The target is human interleukin-22.

Target sequence: QGGAAAPISSHARLDKSNFQQPYITNRTFMLAKEASLADNNTDVRLIGEKLFHGVSMSERCYLMKQVLNFTLEEVLFPQSDRFQPYMQEVVPFLARLSNRLSTCHIEGDDLHIQRNVQKLKDTVKKLGESGEIKAIGELDLLFMSLRNACI

Starting minibinder sequence: MKADEFFDLLFDADLFEVYFKLRGRPYPKEDYPPELIEAIKKFDSFLRKLLESGDEDLTEEERKFLEEFLNMTKEEKIKLFFEFFGGKVIQ

The two are predicted to dock like this:
Amino acid sequence: QGGAAAPISSHARLDKSNFQQPYITNRTFMLAKEASLADNNTDVRLIGEKLFHGVSMSERCYLMKQVLNFTLEEVLFPQSDRFQPYMQEVVPFLARLSNRLSTCHIEGDDLHIQRNVQKLKDTVKKLGESGEIKAIGELDLLFMSLRNACI
Amino acid sequence: MKADEFFDLLFDADLFEVYFKLRGRPYPKEDYPPELIEAIKKFDSFLRKLLESGDEDLTEEERKFLEEFLNMTKEEKIKLFFEFFGGKVIQ
């Protein structure tokens, strides 16, 4: 069976070891905890059931790649002076995960995924800086969802 | 026990969805979600099977954790899960 002729699509996998680094795992969860204490919008959840609605298990890694990239570019970088020293340690870690997912694609139409991601983006935008703080407060969910979807 | 090791076992026991549902949520002490109770039972069963297999792959530290967890009371197990999940028990 000659299945290795083309680069991997939506099934691109991260090595399990990315999620088995005790120090950075703890720092990621501590960053999320610190931001959660500053989050005043506890009735809103960004990485929840609605994000995954209509997205197959095989597509979940691509979905989480989009969420990770949005979080890095539009949340973590603009808030990079907050929640130190955790932020300076966690951002490079998540950026490395994003780089390792550079080959994660899906075949065909991704409109259903982009729609779900756009709803998350719209929620963050609606809340302004409070939405960015909420997104940082969900980094533990981002970490766990990446692991679940991309290993 | 380190969070990394707990979460590895949680994933091996197929319990990620419980974490996803229960993360950060406060619950009344006397009204725990059925999913939590069922997850603890499933985790308990998973760990018993690991010990019963006579698994030579388990480190002494892992075996000690398994034995310690299995000897915990129901309430101790619930507290451990909430400590890792970041949730609260309220009255």

Nothing here has been measured: the structures and all effects on binding are computed predictions.

The first mutant carries Tyr27→Val in a binder loop, and predicted affinity increases over the starting design. Neither the tyrosine nor the valine keeps up a contact with the target. The gain appears elsewhere, as binder Phe16 in helix 2 comes to rest against target Ser145. A smaller loop residue may let that helix settle a little differently, though this is only an inference. The mutant becomes the reference, the running best on which new mutations are made and against which they are judged.

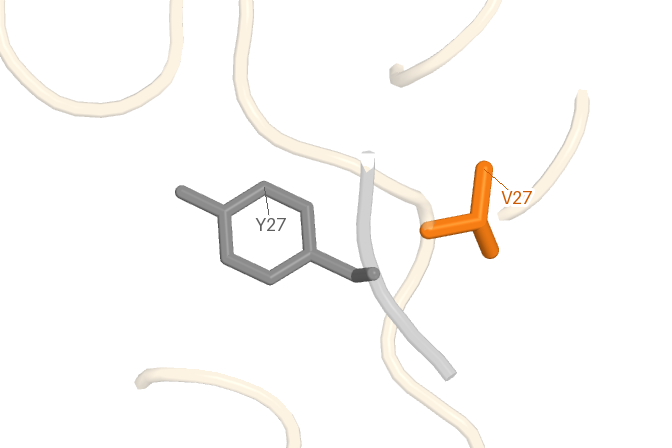
Binder Tyr27→Val, with the old side chain in gray and the new one in orange; target residues, blue in close-ups, are too distant to be drawn here. Here and below, any dashes link polar atoms that lie close in one sampled model; the text goes by what most predictions agree on, which may be fewer bonds.

With Arg23→Leu, in the loop after binder helix 2, predicted affinity falls sharply. The arginine forms a salt bridge with target Asp140, hydrogen-bonds to the backbone of target Gly137 and lies against target Leu141. With leucine there, the binder can no longer be placed reliably on the target. Leucine could in principle supply nonpolar contact, but it has neither the charge nor the side-chain hydrogen-bond donors, so the polar end of the arginine probably matters most. Arg23 stays.

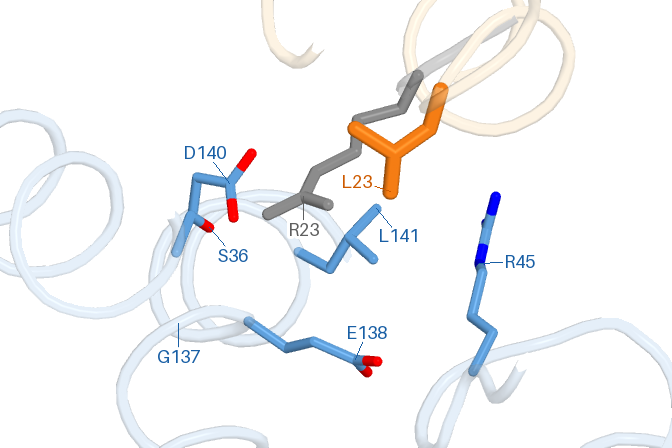
Binder Arg23→Leu, laid onto the reference pose, with target Ser36, Arg45, Gly137, Glu138, Asp140 and Leu141.

The next mutant combines Ile40→Val in binder helix 3, Asp57→Asn in a loop and Phe82→Arg in helix 5, and predicted affinity rises substantially. None of these positions has a lasting contact with the target before or after, so the contacts offer no explanation. Trimming a methyl group, removing a negative charge and exchanging an aromatic ring for a positive side chain might act through the binder's fold or its overall charge, but their contributions cannot be separated. All three pass into the new reference.

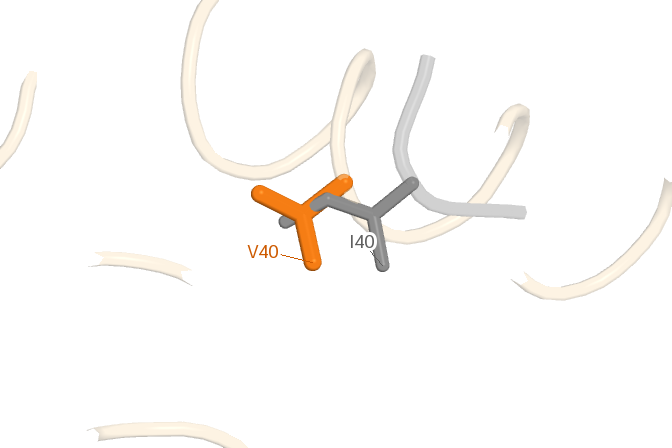
Binder Ile40→Val, with no target residue near enough to be drawn.

Glu30→Gly in a binder loop comes together with Lys41→Glu in helix 3. Predicted affinity increases. Again, neither the old residues nor the new ones engage the target in any sustained way. Glycine allows a loop more backbone conformations, and the glutamate reverses a charge on the helix, so an indirect effect of either is conceivable. Both are carried forward, and the reference now holds Val27, Gly30, Val40, Glu41, Asn57 and Arg82.

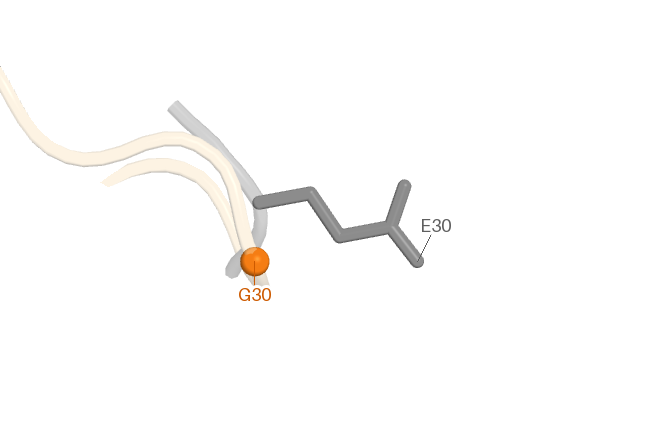
Binder Glu30→Gly, with no target residue within drawing distance.

When Phe7→Ile in binder helix 1 is paired with Asp14→Trp in the following loop, predicted affinity decreases greatly. In the reference, Phe7 sits against target Phe29 and Met144, a nonpolar patch well suited to an aromatic ring, while Asp14 has no regular partner on the target. The mutant has no dependable binding orientation. A shorter, branched isoleucine may fail to span that patch, but the bulky tryptophan could equally disturb the loop. Neither mutation is kept.

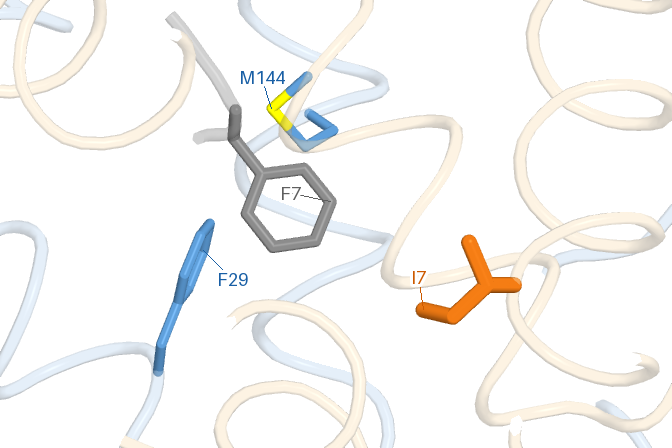
Binder Phe7→Ile, superimposed on the reference pose, beside target Phe29 and Met144.

Phe16→Leu, alone in binder helix 2, brings a large fall in predicted affinity. The phenylalanine lies across Met144, Ser145 and Asn148 on a target helix, and with leucine the arrangement of the complex becomes uncertain. Since leucine is also hydrophobic, the site seems to need something more specific, probably the reach and flat face of the ring. The reference keeps Phe16.

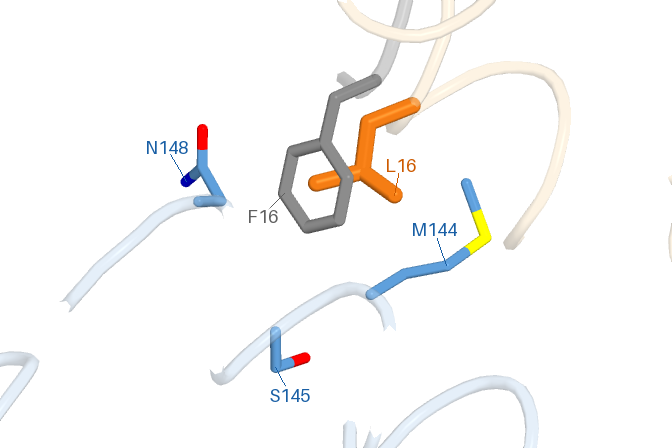
Binder Phe16→Leu with target Met144, Ser145 and Asn148.

Ala3→Gly and Asp12→Glu change opposite ends of binder helix 1, and predicted affinity falls steeply. In the reference, Ala3 touches target Phe29 and hydrogen-bonds through its backbone to target Asn26. Glycine maintains neither interaction, and the neighbouring binder Asp4 also loses its hydrogen bonds and close contact with Asn26. At the other end, Glu12 preserves the aspartate's salt bridge to target Arg147 and adds one to target Lys16. The losses point toward glycine, which lacks the methyl group and tends to loosen helices, although the pairing leaves that unproven. Both mutations are dropped despite the extra salt bridge.

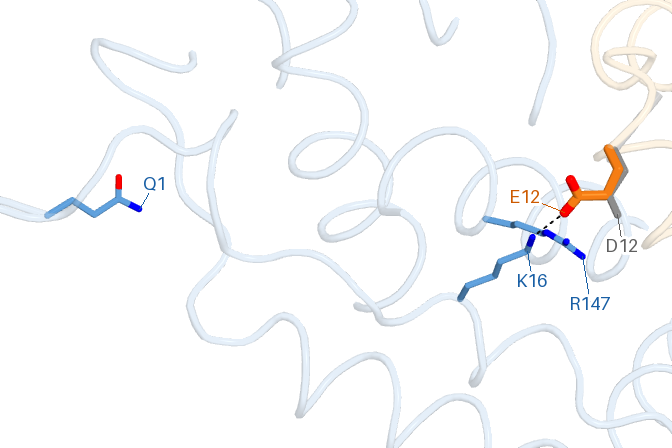
Binder Asp12→Glu with target Gln1, Lys16 and Arg147.

For Phe16→Met in binder helix 2, predicted affinity decreases markedly. Methionine still reaches target Met144 but gives up the ring's contacts with Ser145 and Asn148. The binder also shifts on the target: its Ala3 parts from target Asn26 and Phe29, and its Phe7 from target Met144. Taken with the leucine result, this suggests that the rigid ring helps to position helix 1 as well as filling its own site. The reference is unchanged.

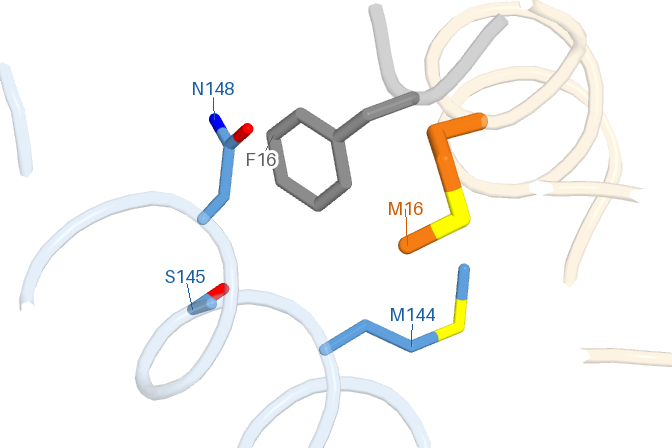
Binder Phe16→Met beside target Met144, Ser145 and Asn148.

Another helix 2 mutant joins Phe16→Tyr to Lys21→Ala, and predicted affinity falls a long way. In the reference, binder Lys21 only grazes target Arg45, whereas Phe16 is seated against target Met144, Ser145 and Asn148. No trustworthy complex emerges for the mutant. Tyrosine keeps the ring but adds a hydroxyl that needs room and a hydrogen-bond partner, which this site may not provide. The loss of the lysine could also contribute, and neither change is retained.

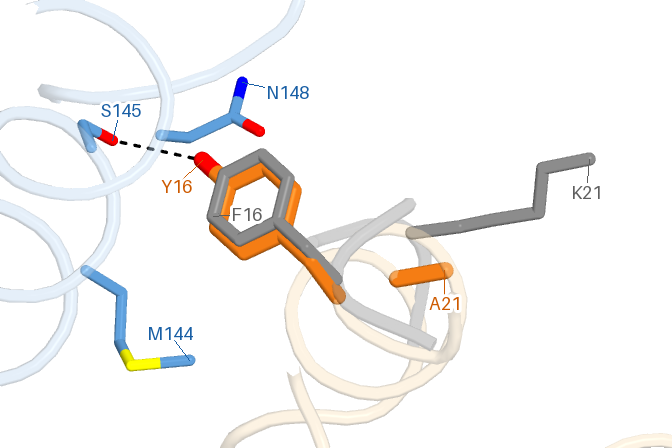
Binder Phe16→Tyr and Lys21→Ala, with target Met144, Ser145 and Asn148.

Ala3→Trp, near the start of binder helix 1, gives a large decrease in predicted affinity. Tryptophan keeps the backbone hydrogen bond to target Asn26 and the contact with target Phe29, and even extends to target Lys33. Farther away, however, binder Asp8 no longer lies snugly against target Gln20, and binder Phe20 loses target Leu141. The big indole may gain its local contact by nudging the rest of the interface out of place. Alanine remains in the reference.

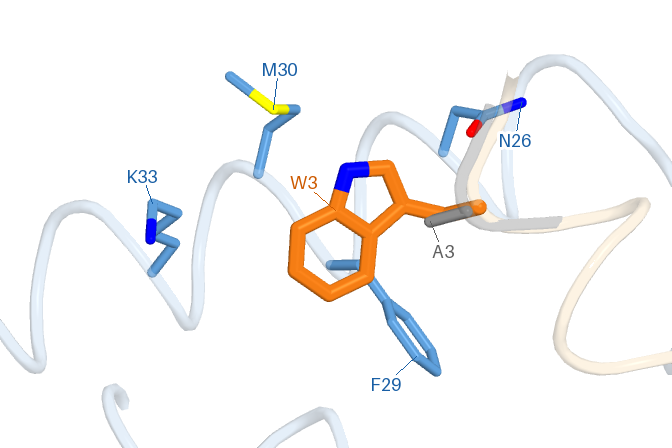
Binder Ala3→Trp with target Asn26, Phe29, Met30 and Lys33.

With Asp12→Ser in binder helix 1 and Lys88→Ser in the loop near the C-terminus, predicted affinity falls heavily. The salt bridge from Asp12 to target Arg147 disappears, as does the glancing contact of Lys88 with target Thr42, and neither serine finds a stable partner. Binder Ala3 also loses target Phe29, and binder Asp8 loses its hydrogen bond and contact with target Gln20. Removing the charge beside Arg147 looks the likelier cause, since the losses run along helix 1, but it is not tested alone. The mutant is set aside.

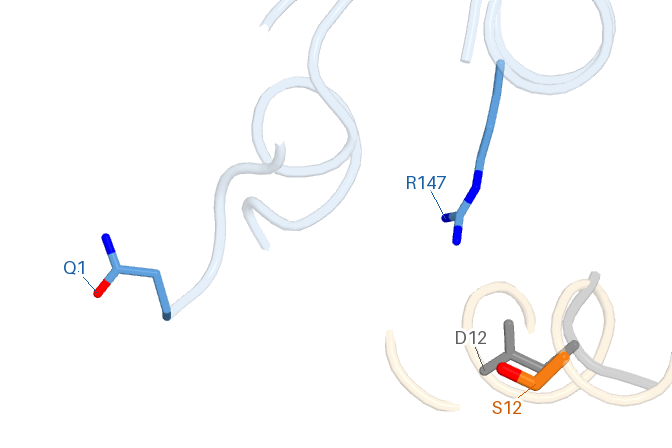
Binder Asp12→Ser with target Gln1 and Arg147.

Phe20→Ala in binder helix 2 is combined with Arg23→Phe in the adjoining loop. Predicted affinity decreases sharply. In the reference, Phe20 covers target Ile47, Gly48, Glu49, Phe52 and Leu141, Arg23 engages target Gly137, Asp140 and Leu141, and both hydrogen-bond through their backbones to target Arg45. Where the mutant would sit is unclear. Alanine removes a broad nonpolar surface, and phenylalanine, like leucine before it, cannot reproduce the arginine's polar bonds. Either loss might be enough, and both original residues stay.

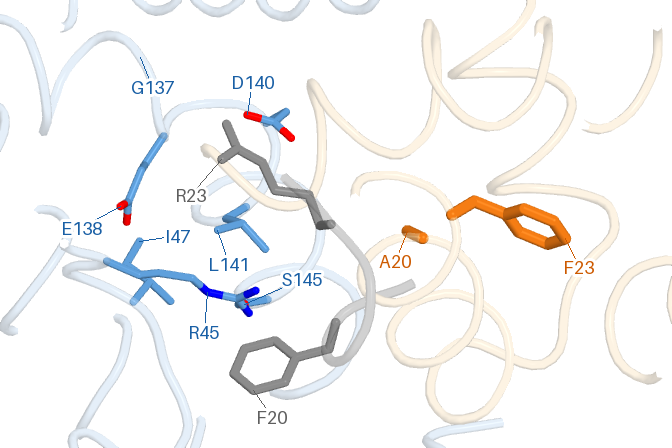
Binder Phe20→Ala and Arg23→Phe, overlaid on the reference pose, with target Arg45, Ile47, Gly137, Glu138, Asp140, Leu141 and Ser145.

The single mutation Lys21→Trp in binder helix 2 makes predicted affinity fall considerably. Tryptophan merely brushes target Arg45, as the lysine does, so the local contacts explain little. Elsewhere, binder Phe20 loses target Glu49, and binder Asp4 loses its backbone hydrogen bond and close fit with target Asn26. A bulky, uncharged residue at the rim may alter how the whole binder sits. Lys21 is retained.

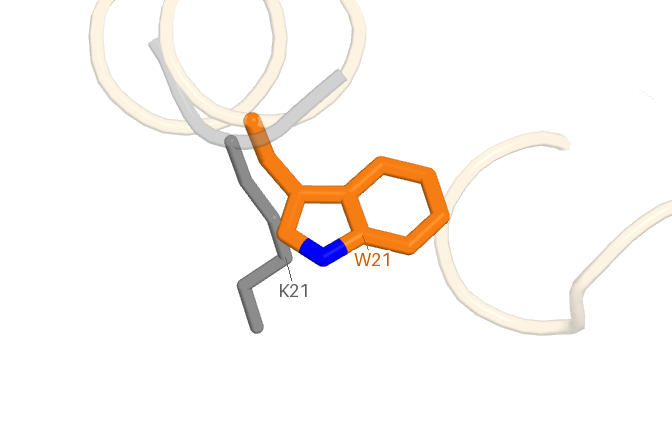
Binder Lys21→Trp, with no target residue close enough to appear.

Asp14→Gln changes the loop between binder helices 1 and 2, and predicted affinity decreases greatly. The aspartate has no persistent contact with the target, yet the mutant cannot be positioned with any certainty, so direct contacts do not account for the result. Aspartate often stabilizes turns and helix ends, and it may help to align the two helices here. This also means that the earlier fall with Phe7→Ile and Asp14→Trp need not come from position 7. The reference keeps Asp14.

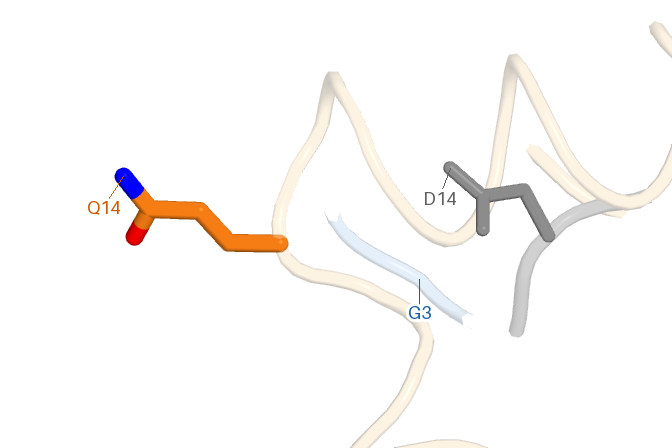
Binder Asp14→Gln, laid onto the reference pose, with target Gly3.

A triple mutant has Asp4→Asn and Phe11→Tyr in binder helix 1 and Glu17→Ala in helix 2; its predicted affinity falls steeply. In the reference, Asp4 nestles against target Pro22, Thr25 and Asn26 and hydrogen-bonds to Asn26. Phe11 rests on target Met144, Arg147 and Asn148, while Glu17 just skims target Arg60 and Asn148. The mutant yields no reliable geometry to compare with these. It removes two negative charges and adds a hydroxyl to a ring in the interface, and any of those changes might be responsible. None is carried forward.

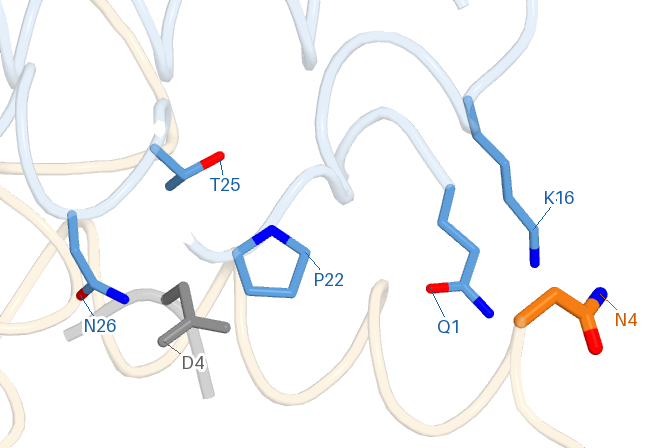
Binder Asp4→Asn, superimposed on the reference pose, with target Gln1, Lys16, Pro22, Thr25 and Asn26.

Together, Phe11→Ser in binder helix 1, Tyr19→Ala in helix 2 and Lys88→Leu in the terminal loop produce a large decrease in predicted affinity. Tyr19 normally hydrogen-bonds to target Asp140 and leans on target Leu141 and Met144, a mixed surface that suits a ring with a polar tip. Phe11 also meets Met144, while Lys88 has only its faint contact with target Thr42. The mutant's placement is unresolved. Stripping two rings from around Met144 is a plausible cause, though the individual costs are unknown. The reference stands.

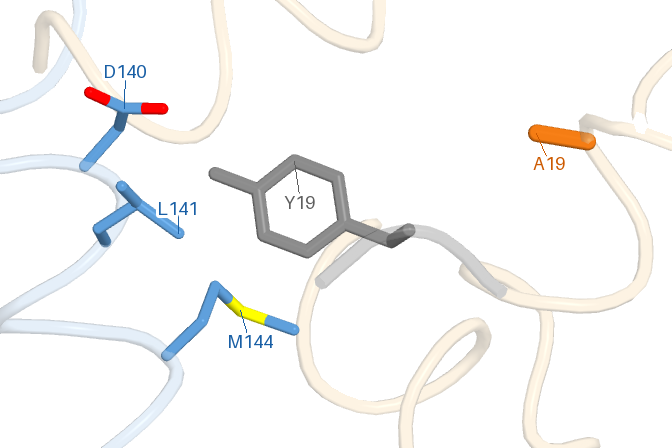
Binder Tyr19→Ala, overlaid on the reference pose, with target Asp140, Leu141 and Met144.

When Phe16→Met is accompanied by Phe20→Leu in binder helix 2, predicted affinity falls far below that of the reference. The two rings ordinarily span the target from Met144, Ser145 and Asn148 across to Ile47 and Phe52, and without them no convincing binding mode is found. Methionine at position 16 is already very costly alone, although it still allows a shifted pose. The leucine may loosen the fit further, but its effect by itself is untested. Both phenylalanines stay.

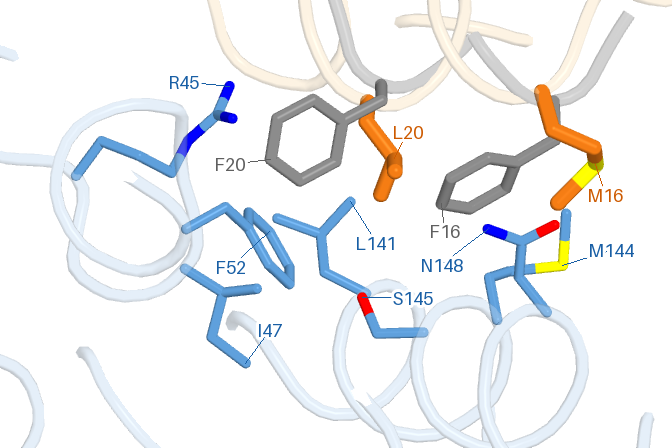
Binder Phe20→Leu and Phe16→Met, with target Arg45, Ile47, Phe52, Leu141, Met144, Ser145 and Asn148.

Lys2→Arg, in the binder's N-terminal loop, leaves predicted affinity essentially unchanged. Lysine lightly touches target Asn26, and arginine makes similarly marginal contact with target Pro22 and Asn26. Exchanging one long, positive side chain for another at the edge of the site seems to matter little, and the reference keeps Lys2.

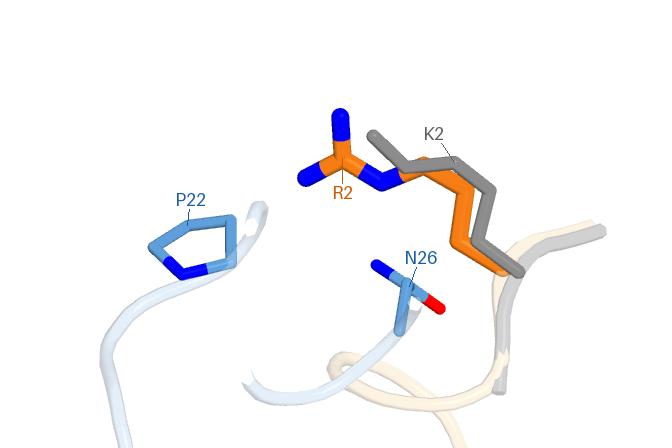
Binder Lys2→Arg with target Pro22 and Asn26.

The best design overall is therefore the reference carrying Tyr27→Val, Glu30→Gly, Ile40→Val, Lys41→Glu, Asp57→Asn and Phe82→Arg. Its predicted affinity is far above that of the starting design, and its interface is modelled with confidence.

Final sequence: MKADEFFDLLFDADLFEVYFKLRGRPVPKGDYPPELIEAVEKFDSFLRKLLESGDENLTEEERKFLEEFLNMTKEEKIKLFREFFGGKVIQ

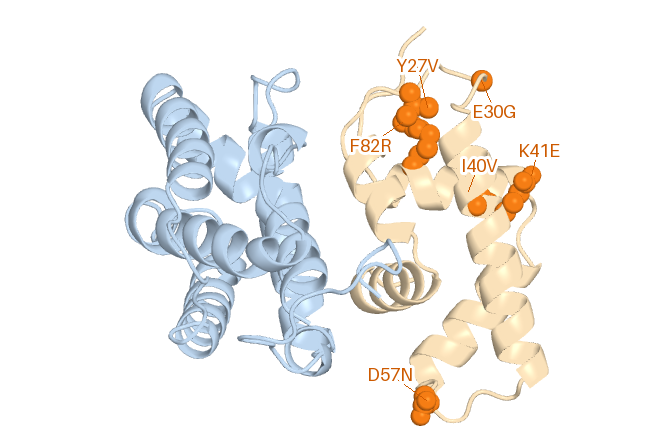
The whole final complex, with the target in pale blue, the binder in pale orange and the side chains that differ from the start as orange spheres.

Against interleukin-22, the predictions favor an aromatic cluster around target Met144, supplied by binder Phe7, Phe11, Phe16 and Tyr19, with binder Phe20 extending the nonpolar surface toward target Ile47 and Phe52. The evidence is clearest at position 16, where neither leucine nor methionine can replace phenylalanine; the other rings are changed only in combination. Polar residues border this cluster. Binder Arg23 and the hydroxyl of Tyr19 meet target Asp140, binder Asp8 and Asp12 offer negative charge to target Arg147, and binder Ala3 and Asp4 hold the start of helix 1 against target Asn26, with the small alanine preferred at position 3.

The predictions argue against shrinking the interface rings, making position 23 hydrophobic, putting tryptophan at position 3 or 21, or replacing Asp14 in the connecting loop. An added contact is no guarantee of a gain when others are lost. Every rise in predicted affinity here comes from positions with no sustained target contact, so the favored binder keeps its aromatic cluster and polar border intact and varies the scaffold behind them.